# Antibody variants against a DUF4325 domain-containing protein

The target was a DUF4325 domain-containing protein from Bacteroidaceae: MNEMIKLYDLFGTEIRSRSNADVLREKILDCNISIIDLSQITFISRSFADELCNLSESENIKIYNAKGIVKNMLSIVSESRKNKRIRKTDNAEMKEFSDFKSLSNFLSTIS

The starting antibody Fv, with its heavy and light chains each numbered sequentially, was: VH: QVQLVQSGAEVKKPGASVKVSCKAFGYTFTKYLIHWVRQAPGQGLEWVGWILPKKGDTNYAQKFQGRVTMTRDTSISTAYMELSRLRSDDTAVYYCARTATSDSSLDNLGYWGQGTMVTVSS VL: DIQMTQSPSSVSASVGDRVTIACRASQSIDNELNWYQQRPGKAPQLLIYAANKLQSGVPSRFSGSGSGTDFTLTINSLQPEDFATYYCQQGQSPHSTFGGGTKLEIK

Co-folded model of the target and the binder:
């Protein structure tokens, strides 16, 4: 059974703060939400869009019905995260493999 | 290299069920939606549904609601589609496909399995 | 569900020709339209997403345009490997739908 939440029901037409993402995160985890419906949302801030992308990736959430300014903001954030993720993945993949082995070494030498 | 490898062709009688598998390689299985799309011989593409592999949630096209079940086994990175009460017009190639990116607001199917022919004949 | 109508259902053209294929949605889908190529006996391949963005690895002779309800795929300087069927797909609604396809035959 798909568990869905319509953000309009939580936040109304405009979502401007990252703290609203904390409310959403708790709701998703408590109710095992898989689908976020953006019907009737006319604005989201960049900070909320970033958290929505975080949640989508970490919780495997499907996002529906983004339109207009909201869709544009999600696209902007998604492209920015793609570029940051590429740079971070290059470093993280190298650092995770060498950092796993060198993390042991690093911990023995610090402090 | 992202790759989706599907199970082999199936021949079934009307009223039976079929379960098609789709094994994923080369990426983190739980980060991307898997879609199922079918194509009857000489016909166009028809969307069947999707599965969110991490939690197992599904969304099916209305036409298939009640006859299709999509599941997965994350331990072997494999998605499944089971179609029950088969009819002759279910004869088709069934494809699994992964979205091109993990951006879940997009349904752009960038990677496809080779397809599984399911033939339903009396 | 959103109905996707493709035209023409088939087209014959020669190598080097410019070919355009149309796709119409029954209601606005903004720019949420994808184009796929399917060669005989093969799985579909994504060509264009978000109406006009070229998928990685796709030759630049392919381009997409349109928004709202009317969309086109254009192939400049048709090549022998472009002999295939082309499908549009909307990703706007919860239930995705495909157009009926356009078969491109090379003379």
């Amino acid at each position: 059974m798909n568990e869905m939440i319509k953000l309009y029901d939580l936040f109304g037409t405009e979502i401007r703060s990252r703290s609203n993402a904390d409310v959403l995160r708790e709701k998703i985890l408590d109710c095992n939400i898989s689908i976020i419906d953006l019907s009737q949302i006319t604005f989201i801030s960049r900070s909320f869009a970033d958290e929505l992308c975080n949640l989508s990736e970490s919780e495997n959430i499907k996002i529906y019905n983004a339109k207009g300014i909201v869709k544009n903001m999600l696209s902007i954030v998604s492209e920015s995260r793609k570029n940051k993720r590429i740079r971070k993945t290059d470093n993280a993949e190298m650092k995770e493999f060498s950092d796993f082995k060198s993390l042991s070494n690093f911990l023995s030498t610090i402090s | 290299q992202v790759q989706l490898v599907q199970s082999g062709a199936e021949v079934k009688k009307p009223g039976a069920s079929v379960k098609v598998s789709c094994k994923a390689f080369g990426y983190t299985f739980t980060k991307y939606l898997i879609h199922w799309v079918r194509q009857a011989p000489g016909q166009g593409l028809e969307w069947v549904g999707w599965i969110l592999p991490k939690k197992g949630d599904t969304n099916y096209a209305q036409k298939f609601q009640g006859r299709v079940t999509m599941t997965r086994d994350t331990s072997i990175s494999t998605a499944y589609m089971e179609l029950s009460r088969l009819r002759s017009d279910d004869t088709a190639v069934y494809y699994c496909a992964r979205t091109a990116t993990s951006d879940s607001s997009l349904d752009n199917l960038g990677y496809w399995g080779q397809g599984t022919m399911v033939t339903v004949s009396s | 569900d959103i109905q996707m109508t493709q035209s023409p259902s088939s087209v014959s053209a020669s190598v080097g020709d410019r070919v355009t294929i149309a796709c119409r949605a029954s209601q606005s889908i903004d720019n949420e339209l994808n184009w796929y190529q399917q060669r005989p006996g093969k799985a579909p391949q994504l060509l264009i997403y978000a109406a006009n963005k070229l998928q990685s690895g796709v030759p630049s002779r392919f381009s997409g345009s349109g928004s709202g309800t009317d969309f086109t795929l254009t192939i400049n300087s048709l090549q022998p490997e472009d002999f295939a069927t082309y499908y549009c797909q909307q990703g706007q609604s919860p239930h995705s739908t495909f157009g009926g396809g356009t078969k491109l035959e090379i003379k």

All structures and binding outcomes here were predicted by computation, and none was measured.

1. The heavy D103N variant's affinity probably sank below that of the starting sequence, which remained the working design. The replacement removed a negative charge from CDR-H3 while preserving the side chain's size. Neither antibody could be placed reliably on the target, so contacts offered no explanation.

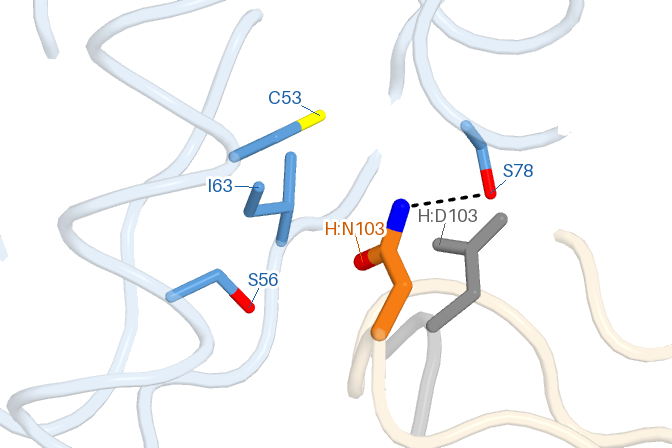
Heavy D103N is shown with the old side chain in gray, the new one in orange, and target Cys53, Ser56, Ile63 and Ser78 in blue. Dashes in these pictures mark polar contacts in a single prediction; the text follows the consensus of the predictions, so the two can differ.

2. With light P94S in place, the binder was predicted to underperform the working design. Exchanging a rigid proline for serine may have loosened CDR-L3, but the binding geometry was uncertain both before and after.

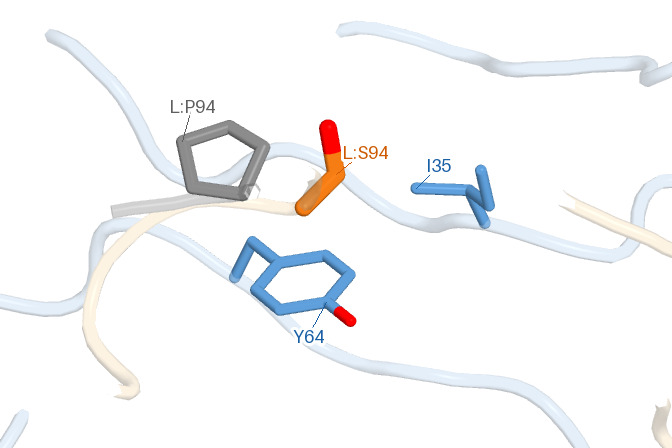
Light P94S is shown with target Ile35 and Tyr64.

3. The binder was modified through light E32R, and its predicted affinity fell. This reversed a charge in CDR-L1. Without a dependable model of either complex, the loss could not be traced to any target residue.

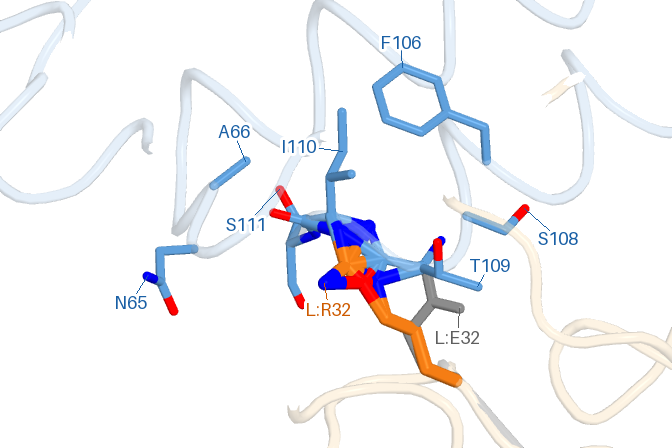
Light E32R is shown near target Asn65, Ala66, Phe106 and Ser108 to Ser111, with the old binder laid onto the new pose.

4. The heavy K54S variant's affinity probably dropped below that of the working design. A long, positive side chain in CDR-H2 became a short, neutral one. The antibody's placement again stayed unresolved, and so did the reason for the drop.

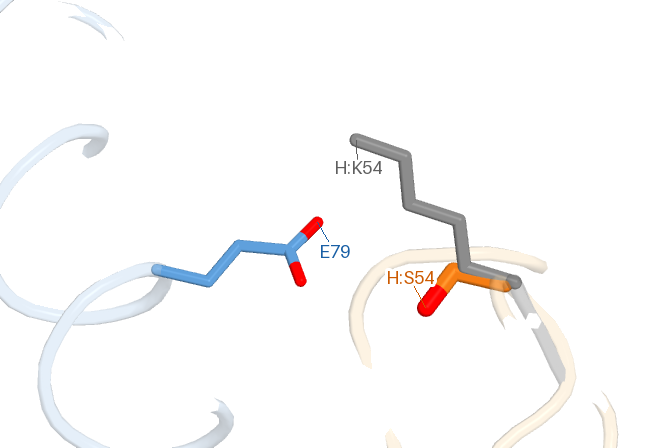
Heavy K54S is shown near target Glu79, with the old binder laid onto the new pose.

5. With heavy S104P and S105W in place, the binder was predicted to outperform the working design by a wide margin, and both replacements were carried forward. A well-defined complex now appeared. In CDR-H3, Pro104 lay against target Ser56 and Ile63, while its backbone hydrogen-bonded to target Lys62 and to the backbone of Ile63. Heavy Trp105 nestled among target Cys53, Ile63, Lys71, Leu74 and Ser78. Proline plausibly stiffened the loop for backbone pairing while tryptophan covered a largely nonpolar patch, but their separate contributions were unknown.

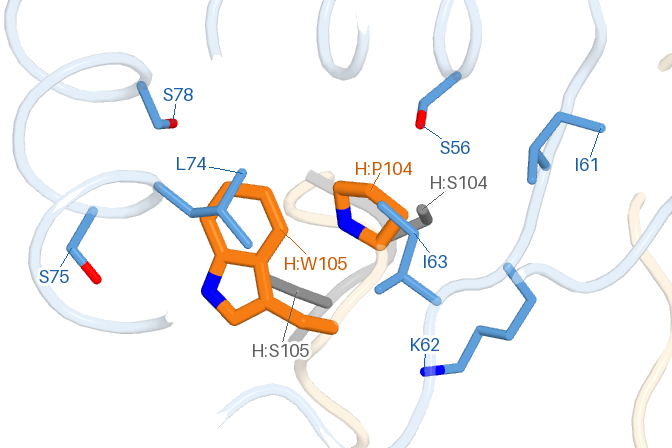
Heavy S104P and S105W are shown with target Ser56, Ile61, Lys62, Ile63, Leu74, Ser75 and Ser78.

6. Heavy N59L was introduced, and computed affinity rose, making this the working design. In CDR-H2, Asn59 had hydrogen-bonded to target Asn2, whereas leucine rested against target Ile35 and Tyr64. Light Gln92 also gained contact with target Asn65 and a hydrogen bond to the Ala66 backbone, although heavy Trp50 lost its packing against target Tyr64. Covering nonpolar surface seemed to be worth more here than the old polar contact.

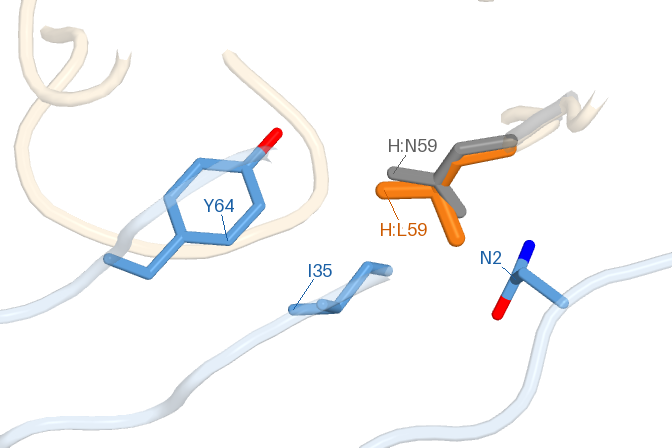
Heavy N59L is shown with target Asn2, Ile35 and Tyr64.

7. The affinity of the variant combining heavy L52H and light D30E probably fell below the working design's. Heavy Leu52 in CDR-H2 had touched target Asn60 and Ile61, but histidine reached only Asn60. In CDR-L1, Glu30 still met target Lys67 but lacked aspartate's salt bridge to target Lys71. Heavy Lys54 also lost its hydrogen bonds to target Ser58 and Asn60. New CDR-L3 contacts with target Met4 and Lys67 apparently did not compensate, and neither replacement could be blamed alone.

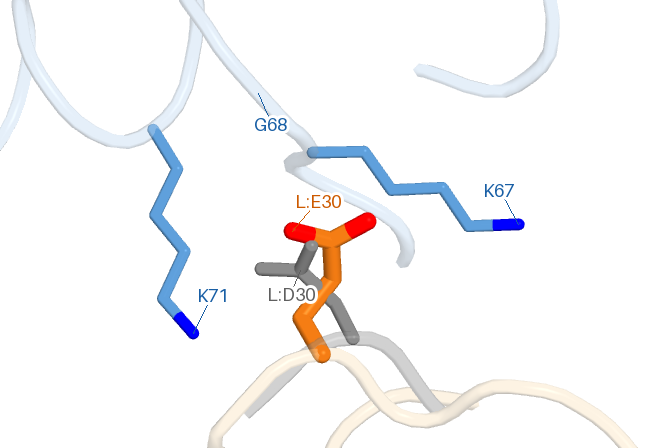
Light D30E is shown with target Lys67, Gly68 and Lys71.

8. With heavy D107A and light E32Y in place, the binder was predicted to fall far short of the working design. Heavy Asp107 in CDR-H3 had formed a salt bridge with target Lys62, and light Glu32 in CDR-L1 another with target Lys71. Once both acids were gone, the model no longer settled on a reliable complex. This suggested that at least one of the pairings mattered greatly, without showing which.

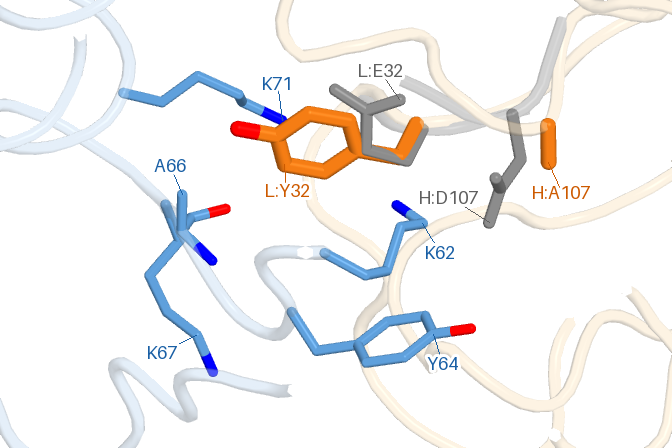
Light E32Y and heavy D107A are shown near target Lys62, Tyr64, Ala66, Lys67 and Lys71, with the variant laid onto the earlier design's pose.

9. The binder was altered by heavy W50Y, and its modelled affinity declined. This CDR-H2 tryptophan had lain against target Ile35 and Lys62 and hydrogen-bonded to Tyr64. Tyrosine touched target Lys62 and Tyr64 but lost both Ile35 and the hydrogen bond. Target Tyr64 also gained a bond to heavy Asp107 and lost contact with heavy Leu59. The larger indole ring probably fitted this surface better.

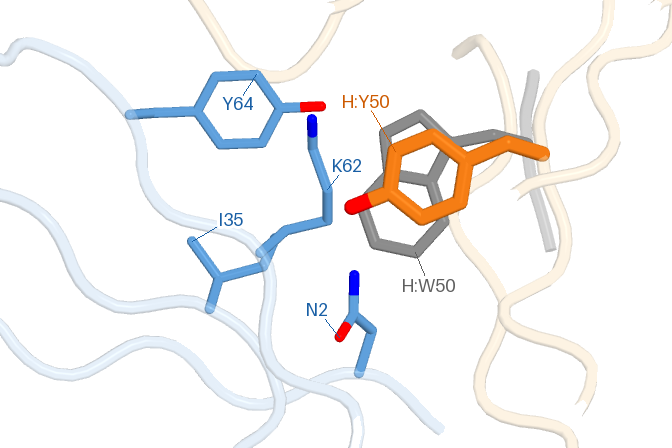
Heavy W50Y is shown with target Asn2, Ile35, Lys62 and Tyr64.

10. For the variant pairing heavy W105F with light Q92S, affinity probably sank far below the working design's. Heavy Phe105 retained target Ile63, Leu74 and Ser78 and added Ser75, but no longer reached Cys53. In CDR-L3, Gln92 had hydrogen-bonded to the backbones of target Asn65 and Ala66, whereas serine only grazed that loop. The salt bridge from light Asp30 to target Lys71 disappeared too. Either smaller side chain, or both, could have caused the loss.

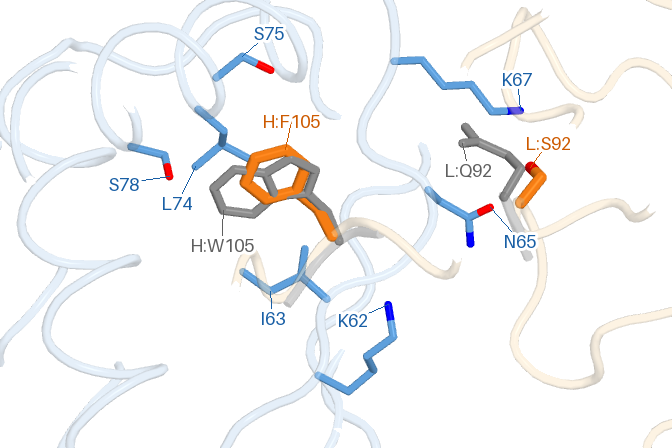
Heavy W105F and light Q92S are shown with target Lys62, Ile63, Asn65, Lys67, Leu74, Ser75 and Ser78.

11. Carrying light G91D, the binder was predicted to underperform the working design severely. Glycine and aspartate at this CDR-L3 position both merely brushed target Tyr64, so the contacts did not explain the result. The loop may have needed glycine's small size or backbone freedom.

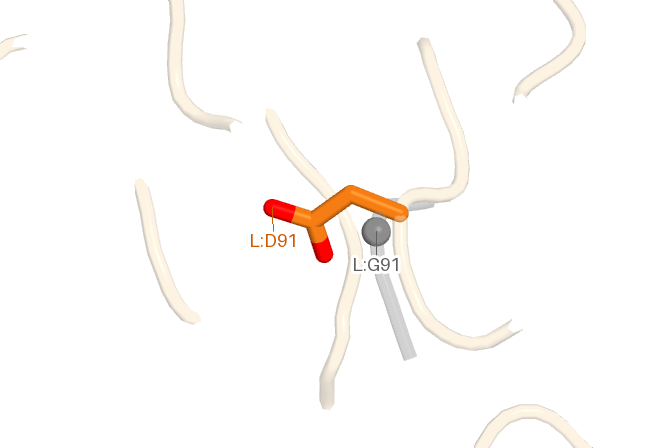
Light G91D is shown with no target residue close enough to be drawn.

12. Light D30P was introduced, and predicted affinity held about steady, leaving the working design unchanged. Proline preserved the contact with target Lys67 but gave up the salt bridge to Lys71, and light Gln92 lost its packing against target Asn65. That bridge therefore looked dispensable, perhaps because light Glu32 also paired with the same lysine.

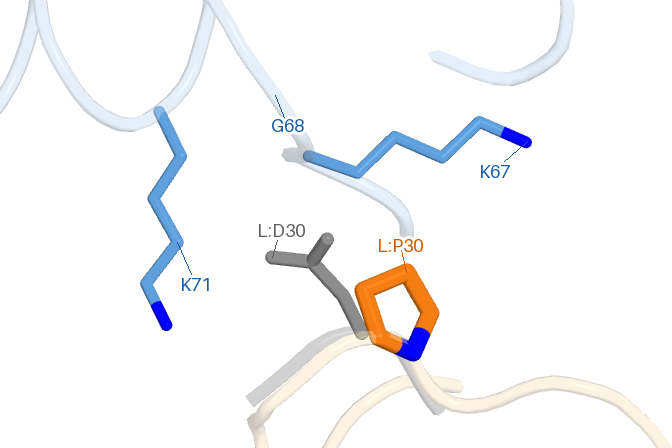
Light D30P is shown with target Lys67, Gly68 and Lys71.

13. The heavy L33D variant's affinity probably rose above that of the working design, and the replacement was kept. In CDR-H1, Leu33 had simply leaned on target Lys62; aspartate maintained that contact and added a salt bridge. The same lysine gained packing from heavy Leu52 and a hydrogen bond to the heavy Leu106 backbone. Target Tyr64 gained a hydrogen bond to heavy Asp107 while losing contact with heavy Leu59. A second acid, joining heavy Asp107, likely suited the lysine's charged tip better than a hydrocarbon did.

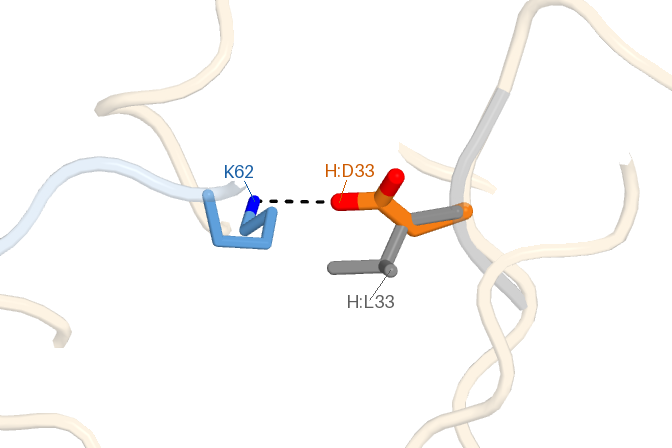
Heavy L33D is shown near target Lys62, with the old binder laid onto the new pose.

14. With light E32D in place, the binder was expected to roughly match the working design, which kept its glutamate. The shorter acid stopped packing against target Lys71 but preserved the salt bridge, and light Gln92 picked up contact with target Lys67. Charge seemed to count for more than length here.

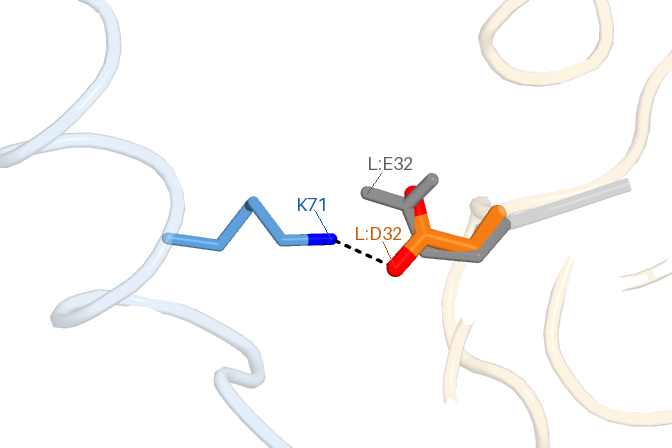
Light E32D is shown with target Lys71.

15. The binder was modified through heavy D107P, and its computed affinity fell sharply. Aspartate had made a salt bridge to target Lys62 and both touched and hydrogen-bonded to Tyr64, while proline made no consistent contact. Hydrogen bonds from the heavy Leu106 backbone to target Lys62 and from light Asp30 to the target Gly68 backbone also vanished. Losing the acid was probably costly, and proline may also have distorted CDR-H3.

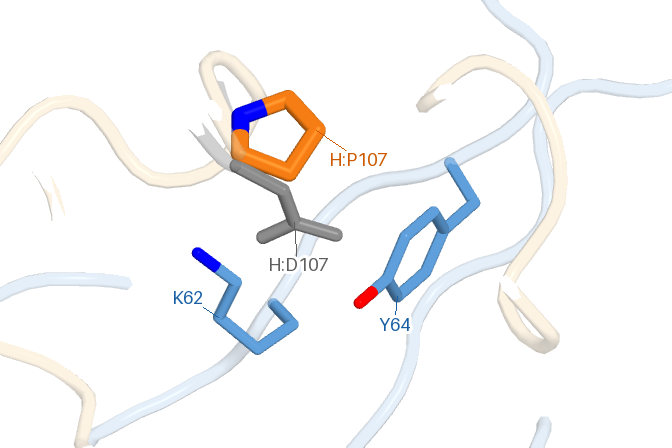
Heavy D107P is shown with target Lys62 and Tyr64.

16. The heavy K54E variant's affinity probably dropped below the working design's. Glutamate retained the contacts with target Asn60 but could not donate lysine's hydrogen bond to the target Ser58 backbone. Light Asp30 also lost its salt bridge to target Lys71. The missing donor was a plausible cause, possibly compounded by repulsion from target Glu57 and Glu59.

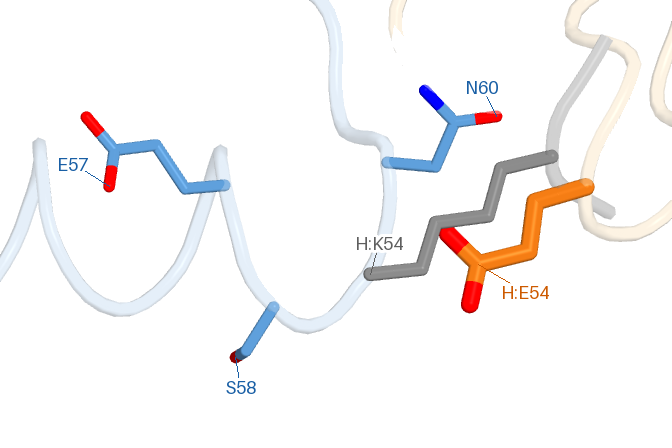
Heavy K54E is shown with target Glu57, Ser58 and Asn60.

17. With light S93A in place, the binder was predicted to be about level with the working design, and the replacement was not retained. Both side chains at this CDR-L3 position only skimmed target Tyr64 and Asn65, suggesting that the serine hydroxyl contributed little.

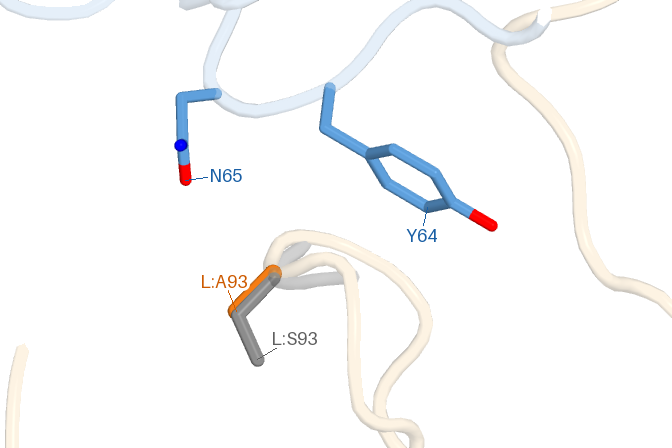
Light S93A is shown with target Tyr64 and Asn65.

The best design overall was variant 13, which carried heavy L33D, N59L, S104P and S105W and was predicted to bind far better than the start: VH: QVQLVQSGAEVKKPGASVKVSCKAFGYTFTKYDIHWVRQAPGQGLEWVGWILPKKGDTLYAQKFQGRVTMTRDTSISTAYMELSRLRSDDTAVYYCARTATSDPWLDNLGYWGQGTMVTVSS VL: DIQMTQSPSSVSASVGDRVTIACRASQSIDNELNWYQQRPGKAPQLLIYAANKLQSGVPSRFSGSGSGTDFTLTINSLQPEDFATYYCQQGQSPHSTFGGGTKLEIK

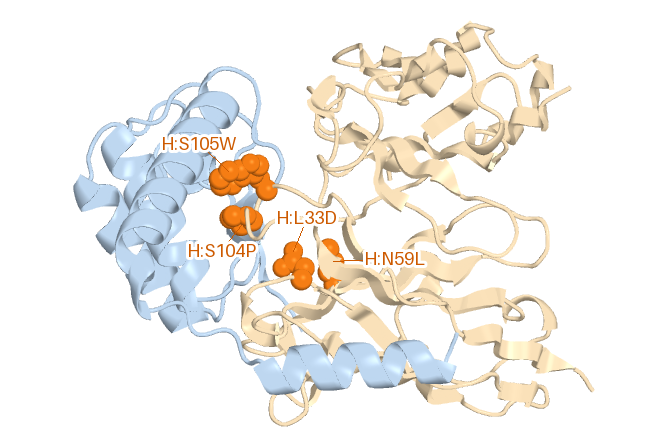
The whole final complex is shown with the target in pale blue, the binder in pale orange, and side chains that differ from the start as orange spheres.

The predictions favored an interface built around CDR-H3, with heavy Pro104 pairing with the target Ile63 backbone and bulky heavy Trp105 covering target Cys53, Ile63 and Leu74, although these two were only introduced together. Target Lys62 was best served by acids at heavy 33 and 107, and target Lys71 accepted either acid at light 32. Around target Ile35, tryptophan at heavy 50 and nonpolar leucine at heavy 59 were preferred. Heavy Lys54 and light Gln92 supplied hydrogen bonds to the target backbone.

The models tolerated proline at light 30 and alanine at light 93. They disfavored a smaller ring at heavy 50, proline at heavy 107, shrinking heavy 105 and light 92 together, and removing the acids at heavy 107 and light 32 together. Added negative charge was favored where it met target Lys62, but was best avoided at heavy 54 and light 91.